Q: How does a small helical protein grip a surface where a few nonpolar side chains lie among polar groups and exposed backbone? That is the problem at this site on the endoribonuclease antitoxin GhoS, from Escherichia coli O157:H7.

The target is: MEGKNKFNTYVVSFDYPSSYSSVFLRLRSLMYDMNFSSIVADEYGIPRQLNENSFAITTSLAASEIEDLIRLKCLDLPDIDFDLNIMTVDDYFRQFYK

The starting minibinder is: SPYDGMTIDELARAVRRLLDRIDDNPNVARHLKAQVEWLRQQQPYRDPASIRKELEQLYDLAVEILEAQERARQ

A model of the two together, with the target as the first chain:
């Protein structure tokens, strides 16, 4: 599969009601078990801590495949409803620089 | 296991050496190098086994990326 040779770094951001704060620790644990991290490099290579609802991963998966993986893994959580935003790390930083 | 017997500092250096060989995706290499350095800085604050696990994961990822890079050149 030709797509398996291309890697990107993505930032995944969760949007969910604040009333789910007790589930958040389990969510973070699941994300780290999937090799997500809490930091990205900016354009100068300096590590920056992502906010608590955001996680980074480097993978050959497409963004839709990343979402499918996350939603499958999150079936173990209590019934929570969340939205996901997935963008490349370059697009993530670009949104702050017009 | 390629990282058996390494200290955290030795493992971080080994991962960094692999990441330095990534040519085809410099943005990915930059982000992974930052992650390695962040983990090294976490040593006074985090459980060493947790840091080691993340570095081992980064080692395996770096190998996967380099293997993909080699395949693309053949």
């Amino acid at each position: 599969m030709e797509g398996k040779n291309k890697f990107n770094t993505y930032v995944v951001s969760f949007d969910y009601p604040s009333s789910y704060s007790s589930v958040f620790l389990r969510l973070r644990s699941l994300m780290y078990d999937m090799n997500f991290s809490s930091i990205v490099a900016d354009e100068y290579g300096i590590p920056r801590q992502l906010n608590e609802n955001s996680f980074a991963i480097t993978t050959s998966l497409a963004a839709s495949e990343i979402e499918d993986l996350i939603r499958l893994k999150c079936l173990d959580l209590p019934d929570i409803d969340f939205d996901l935003n997935i963008m490349t790390v370059d697009d993530y930083f670009r949104q702050f620089y017009k | 296991s390629p990282y058996d017997g390494m200290t955290i500092d030795e493992l971080a250096r080994a991962v960094r050496r692999l990441l330095d060989r990534i040519d085809d995706n410099p943005n990915v290499a930059r982000h992974l190098k930052a992650q390695v350095e962040w983990l090294r800085q976490q040593q006074p604050y985090r459980d060493p086994a947790s840091i080691r696990k993340e570095l081992e994961q980064l080692y395996d990822l770096a190998v996967e990326i380099l293997e993909a890079q080699e395949r693309a050149r053949q």

A: It has to cover the nonpolar patches while finding partners for any polar groups it buries. Every structure and outcome here is a prediction, with no measured affinity behind it. At the start, binder helix 2 lies across target strand residues including Thr9, Ile39, Ala41, Pro47 and Thr58, while helix 3 meets the target's loop residues Asn5, Phe7 and Asn35.

Q: What does the swap A34M do in helix 2?

A: It is predicted to be deleterious, so the starting sequence remains the working design. Binder Ala34 rests against target Ala41 and Pro47. Methionine keeps both and also reaches Ile39 and Val40, and the binder gains contacts around target Asn5 and Phe7. However, binder Leu32 leaves target Thr58. The longer side chain may disturb how the helix sits, outweighing the added contacts.

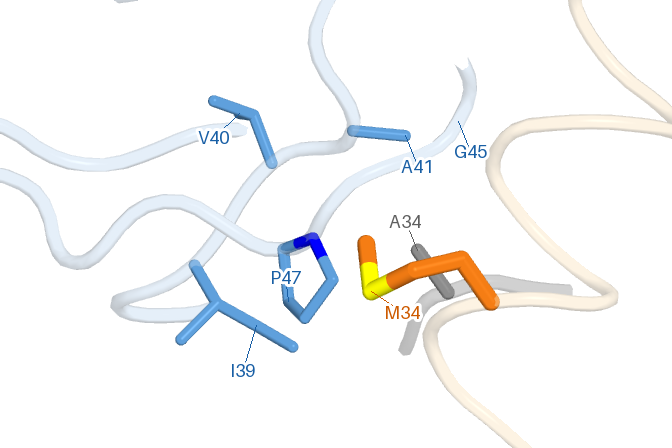
A34M, with the old side chain in gray, the new one in orange, and target Ile39, Val40, Ala41, Gly45 and Pro47 in blue. Only one of the repeated predictions is pictured each time, with dashes for its possible hydrogen bonds; some don't hold up in repeat predictions, and the text doesn't count them.

Q: And A72E, near the end of helix 3?

A: The prediction is neutral, and the swap is not adopted. Alanine has no steady partner, whereas glutamate hydrogen-bonds to target Asn5. A bond at the rim competes with water, which may limit its value.

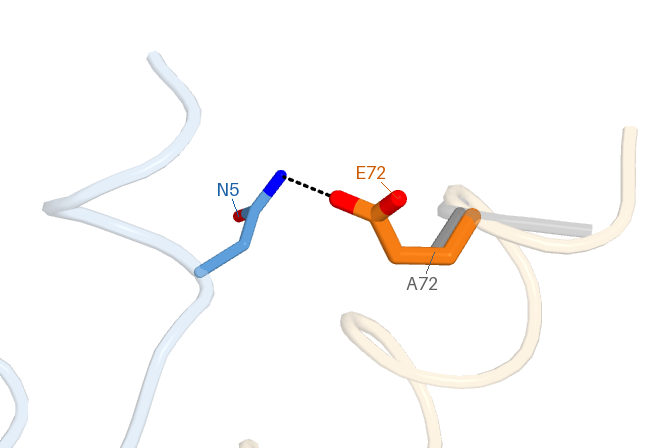
A72E beside target Asn5.

Q: What about N25M, in the loop before helix 2, with H31R and W38M in the helix?

A: This variant is expected to bind about as well as the working design, which stays unchanged. Binder Met25 settles against target Phe7, which asparagine only grazes, and Met38 retains tryptophan's partners, target Ile39 and Pro47. Binder Arg31 gives up histidine's contact with target Thr9 but keeps the bond to the Ala41 backbone, adding one to the Asp42 backbone, contact with Val89 and a salt bridge to Asp90. The binder also picks up target Tyr32, while its Val28 loses target Phe7, Asn8 and Thr58. Gains and losses may cancel.

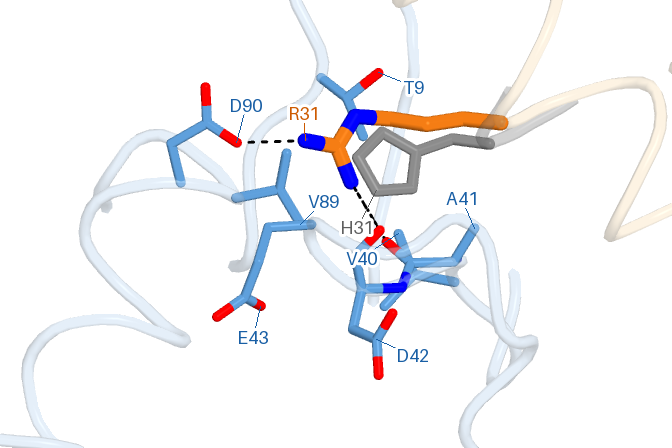
H31R among target residues including Thr9, Ala41, Asp42, Val89 and Asp90.

Q: How does V28L fare in helix 2?

A: A far weaker binder is expected, so valine stays. Binder Val28 nestles against target Phe7, Asn8 and Thr58, and leucine loses Asn8. Farther along, binder His31 loses target Thr9, and binder Ala34 trades target Ala41 and Pro47 for Gly45. Both side chains are hydrophobic, so shape is the likely cause: leucine is longer and branches farther from the backbone.

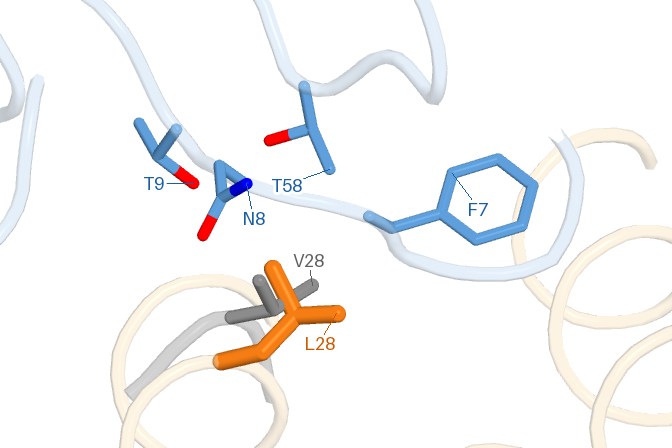
V28L with target Phe7, Asn8, Thr9 and Thr58.

Q: What happens with L32H, one turn along?

A: It is predicted to be strongly deleterious and is dropped. Binder Leu32 lies against target Thr58, but with histidine the binder cannot be placed reliably, leaving no new contacts to interpret. A polar ring may be poorly suited to the space leucine fills.

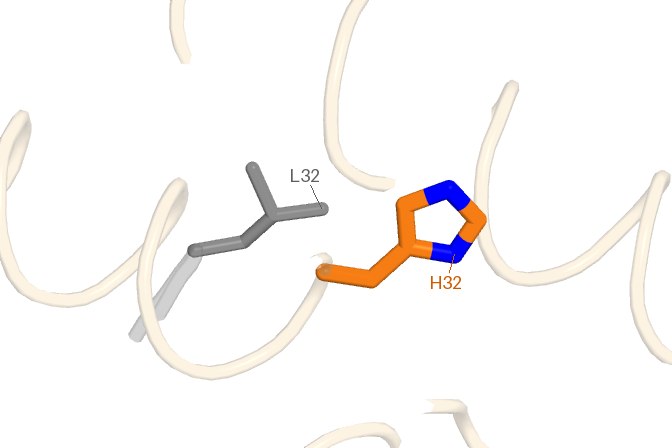
L32H, with the old binder laid onto the new pose and no target residue near enough to draw.

Q: Suppose helix 2 takes N27G, H31L and L32I together?

A: Their combined effect is predicted to be neutral, and none is kept. Binder Gly27 loses asparagine's hydrogen bond to target Asp90, and binder Ile32 lacks leucine's contact with target Thr58. Binder Leu31 touches target Ala41 but loses Thr9 and the backbone bond. The pose shifts, and binder Asn25 engages target Asn5, Lys6 and Phe7, which may compensate.

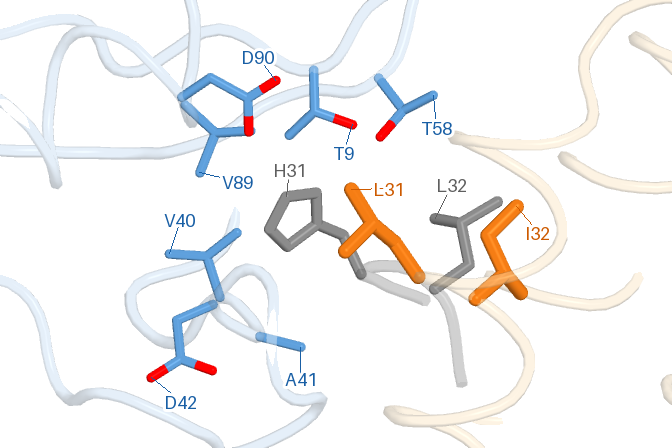
H31L and L32I with target residues including Thr9, Ala41, Thr58 and Asp90.

Q: What about H31Q, A34G and W38H, along the same helix?

A: This variant is expected to be a stronger binder and becomes the working design. Like histidine, binder Gln31 touches target Thr9 and bonds to the Ala41 backbone, but it also fits against Val40 and Ala41. Binder Gly34 only skims target Ala41 and Pro47, where alanine makes fuller contact, and binder His38 keeps target Ile39 and Pro47. A flexible amide with less bulk nearby may seat the helix better, though no single swap can take the credit.

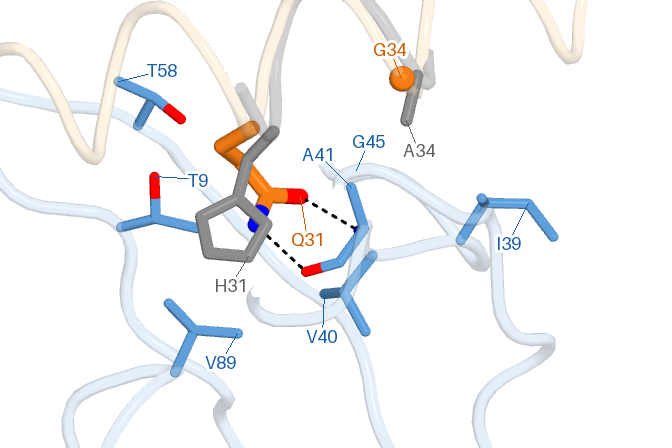
H31Q and A34G with target residues including Thr9, Val40, Ala41 and Gly45.

Q: From there, what do N25Y, Q31V and H38W do?

A: Together they are predicted to be slightly deleterious, so the working design stands. In the binder loop, Tyr25 exchanges asparagine's bond to the target Phe7 backbone for one to the Asn5 backbone, and leans on Lys6 and Phe7. Binder Trp38 has the same partners as histidine. Binder Val31 retains only target Thr9, its side chain being unable to hydrogen-bond to Ala41. Bonds to target Glu43 and Asn35 also disappear. These losses could explain the decline, but the swaps are not separated.

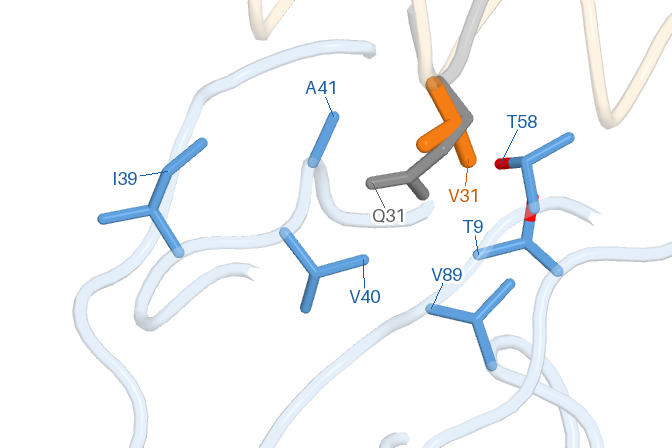
Q31V with target residues including Thr9, Val40 and Ala41.

Q: And M6L in an early loop, Q35L in helix 2 and A72E in helix 3?

A: Predicted binding is essentially unchanged, and the swaps are left behind. Binder position 6 has no steady target contact either way. Binder Leu35 meets target Val40 and Ala41, whereas glutamine brushes Ser37 and Ile39, and binder Glu72 bonds to target Asn5, which alanine hardly reaches. Meanwhile, binder Gln31 switches its hydrogen bond from the target Ala41 backbone to Thr9, possibly offsetting those gains.

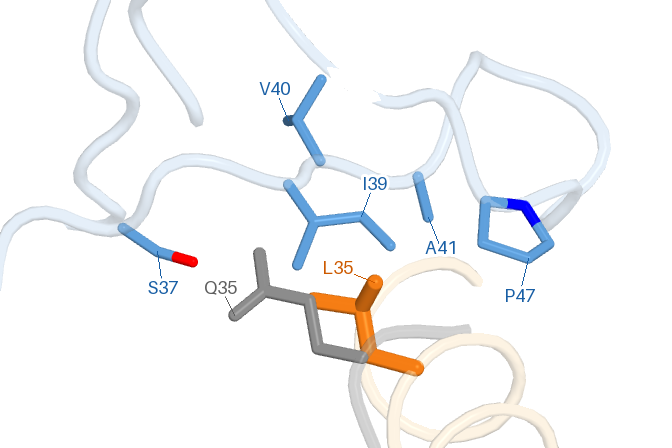
Q35L with target Ser37, Ile39, Val40, Ala41 and Pro47.

Q: What does H38W do alone?

A: It is predicted to be beneficial and joins the working design. Both rings lie against target Ile39 and Pro47, but tryptophan's larger, more hydrophobic surface probably covers them better. The gain comes even though binder Asn25 loses its bond to the target Phe7 backbone. This suggests that the earlier variant containing H38W is held back by N25Y, Q31V or both.

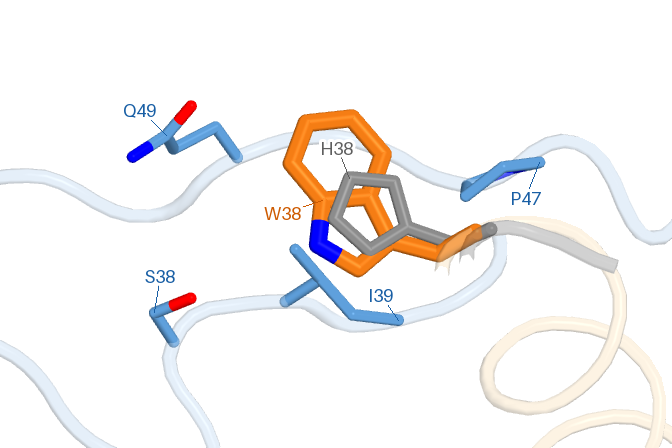
H38W with target Ser38, Ile39, Pro47 and Gln49.

Q: How about I65D in helix 3?

A: That variant is expected to be a much weaker binder, so isoleucine stays. Binder Ile65 presses against target Phe7, while aspartate finds no steady partner. Binder Leu61 also loses target Thr58, and new hydrogen bonds from binder Asn25 and Asn27 do not make up the difference. A carboxylate favors water and is probably a poor cover for an aromatic ring.

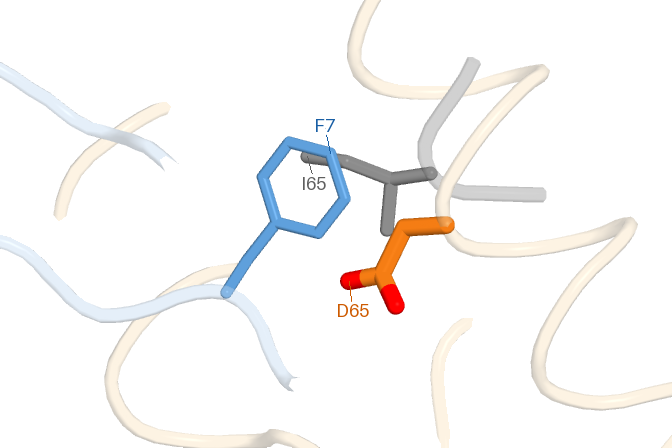
I65D beside target Phe7.

Q: What does A72E do by itself in this working design?

A: Here it is predicted to be slightly beneficial and is carried forward. Alanine has no steady contact, while glutamate both touches and hydrogen-bonds to target Asn5. Binder Leu61 also gains contact with target Phe7. Since the same swap is neutral in the starting design, its small benefit seems to depend on the surrounding interface.

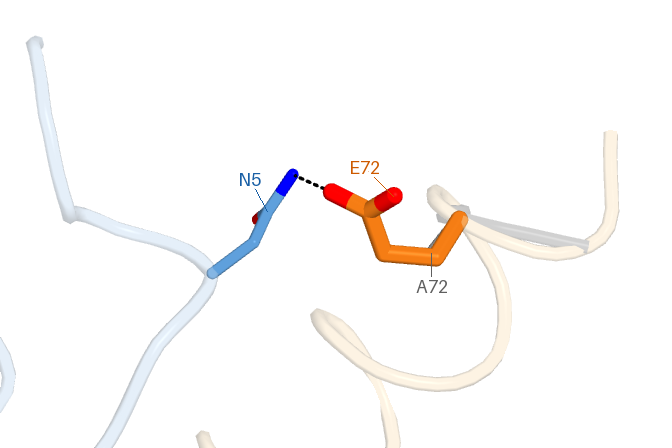
A72E with target Asn5.

Q: What follows from R30N and Q31G in helix 2, plus A68G in helix 3?

A: The prediction is strongly deleterious, and all are discarded. Binder Arg30 and Gln31 bond to the target backbone at Asp42 and Ala41, respectively, while their replacements make only glancing contacts. Binder Gly68 likewise loosens alanine's contact with target Asn5. The pose shifts, with new bonds to target Asn5 and Phe7, but binder Val28 loses target Asn8 and binder Leu32 loses target Thr58. Lost anchors and glycine's tendency to destabilize helices may both contribute.

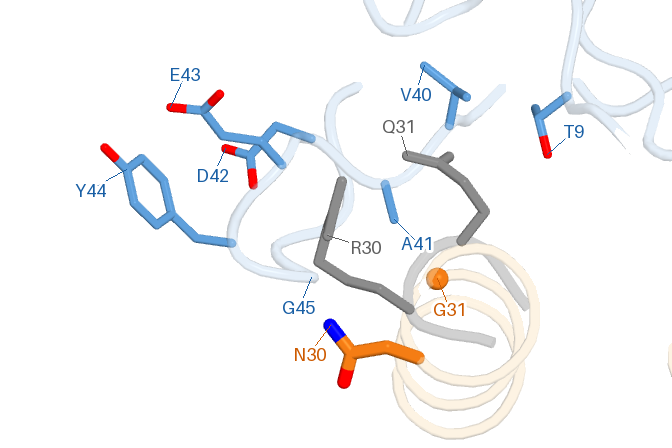
R30N and Q31G with target residues including Ala41, Asp42, Glu43, Tyr44 and Gly45.

Q: And D4A in the early loop, R16E in helix 1 and Q35E in helix 2?

A: This combination is predicted to be neutral, leaving the working design as it is. Binder positions 4 and 16 have no steady target contact before or after, and Glu35 touches target Ile39 as glutamine does. Binder Asn27 and Arg30 gain polar interactions with target Asp90, perhaps balanced by binder Gln31 fitting less closely against target Ala41 and Val89.

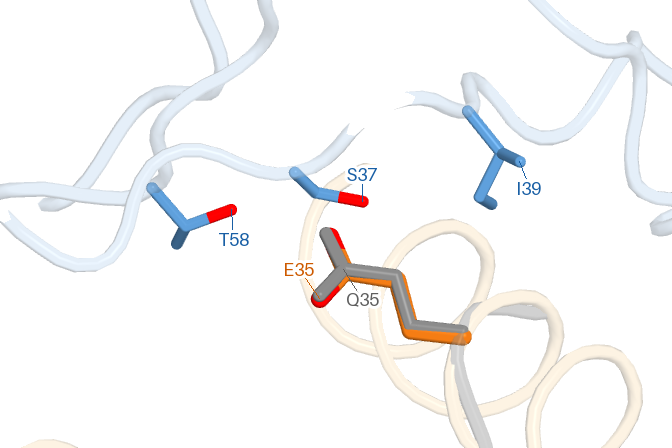
Q35E with target Ser37, Ile39 and Thr58.

Q: Which design comes out best overall?

A: The one carrying H31Q, A34G and A72E, with its original Trp38 restored. It is expected to be a far stronger binder than the start, and its interface is modelled with confidence.

Its sequence is: SPYDGMTIDELARAVRRLLDRIDDNPNVARQLKGQVEWLRQQQPYRDPASIRKELEQLYDLAVEILEAQERERQ

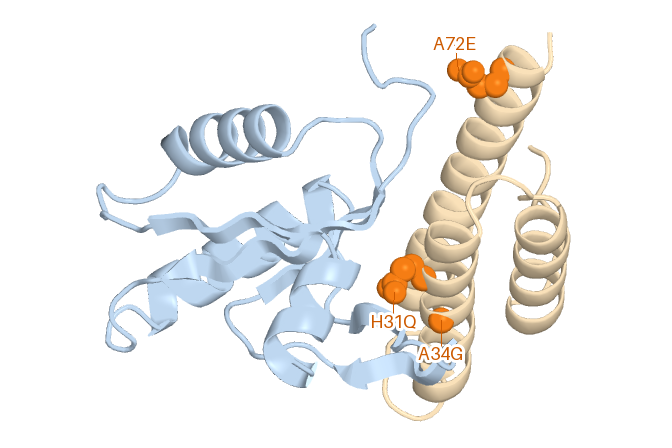
The final complex, with the target in pale blue, the binder in pale orange and the changes H31Q, A34G and A72E as orange spheres.

Q: So what does this target want from a binder?

A: The predictions favor closely fitted nonpolar side chains around target Phe7 and Thr58, supplied by binder Val28, Leu32, Leu61 and Ile65, and a broad ring, binder Trp38, over target Ile39 and Pro47. They also favor hydrogen-bond donors that reach the target backbone at Ala41 and Asp42, as binder Gln31 and Arg30 do. Binder position 34 is best kept small, although the benefit of Gly34 is not separated from that of Gln31. At the rim, binder Arg71 and Glu72 bond to target Asn5, with the glutamate adding a little at most.

They disfavor leucine at binder position 28, histidine at 32, methionine at 34, aspartate at 65, and shortening 30, 31 and 68 together. Extra contacts seem to help only when the existing fit is preserved.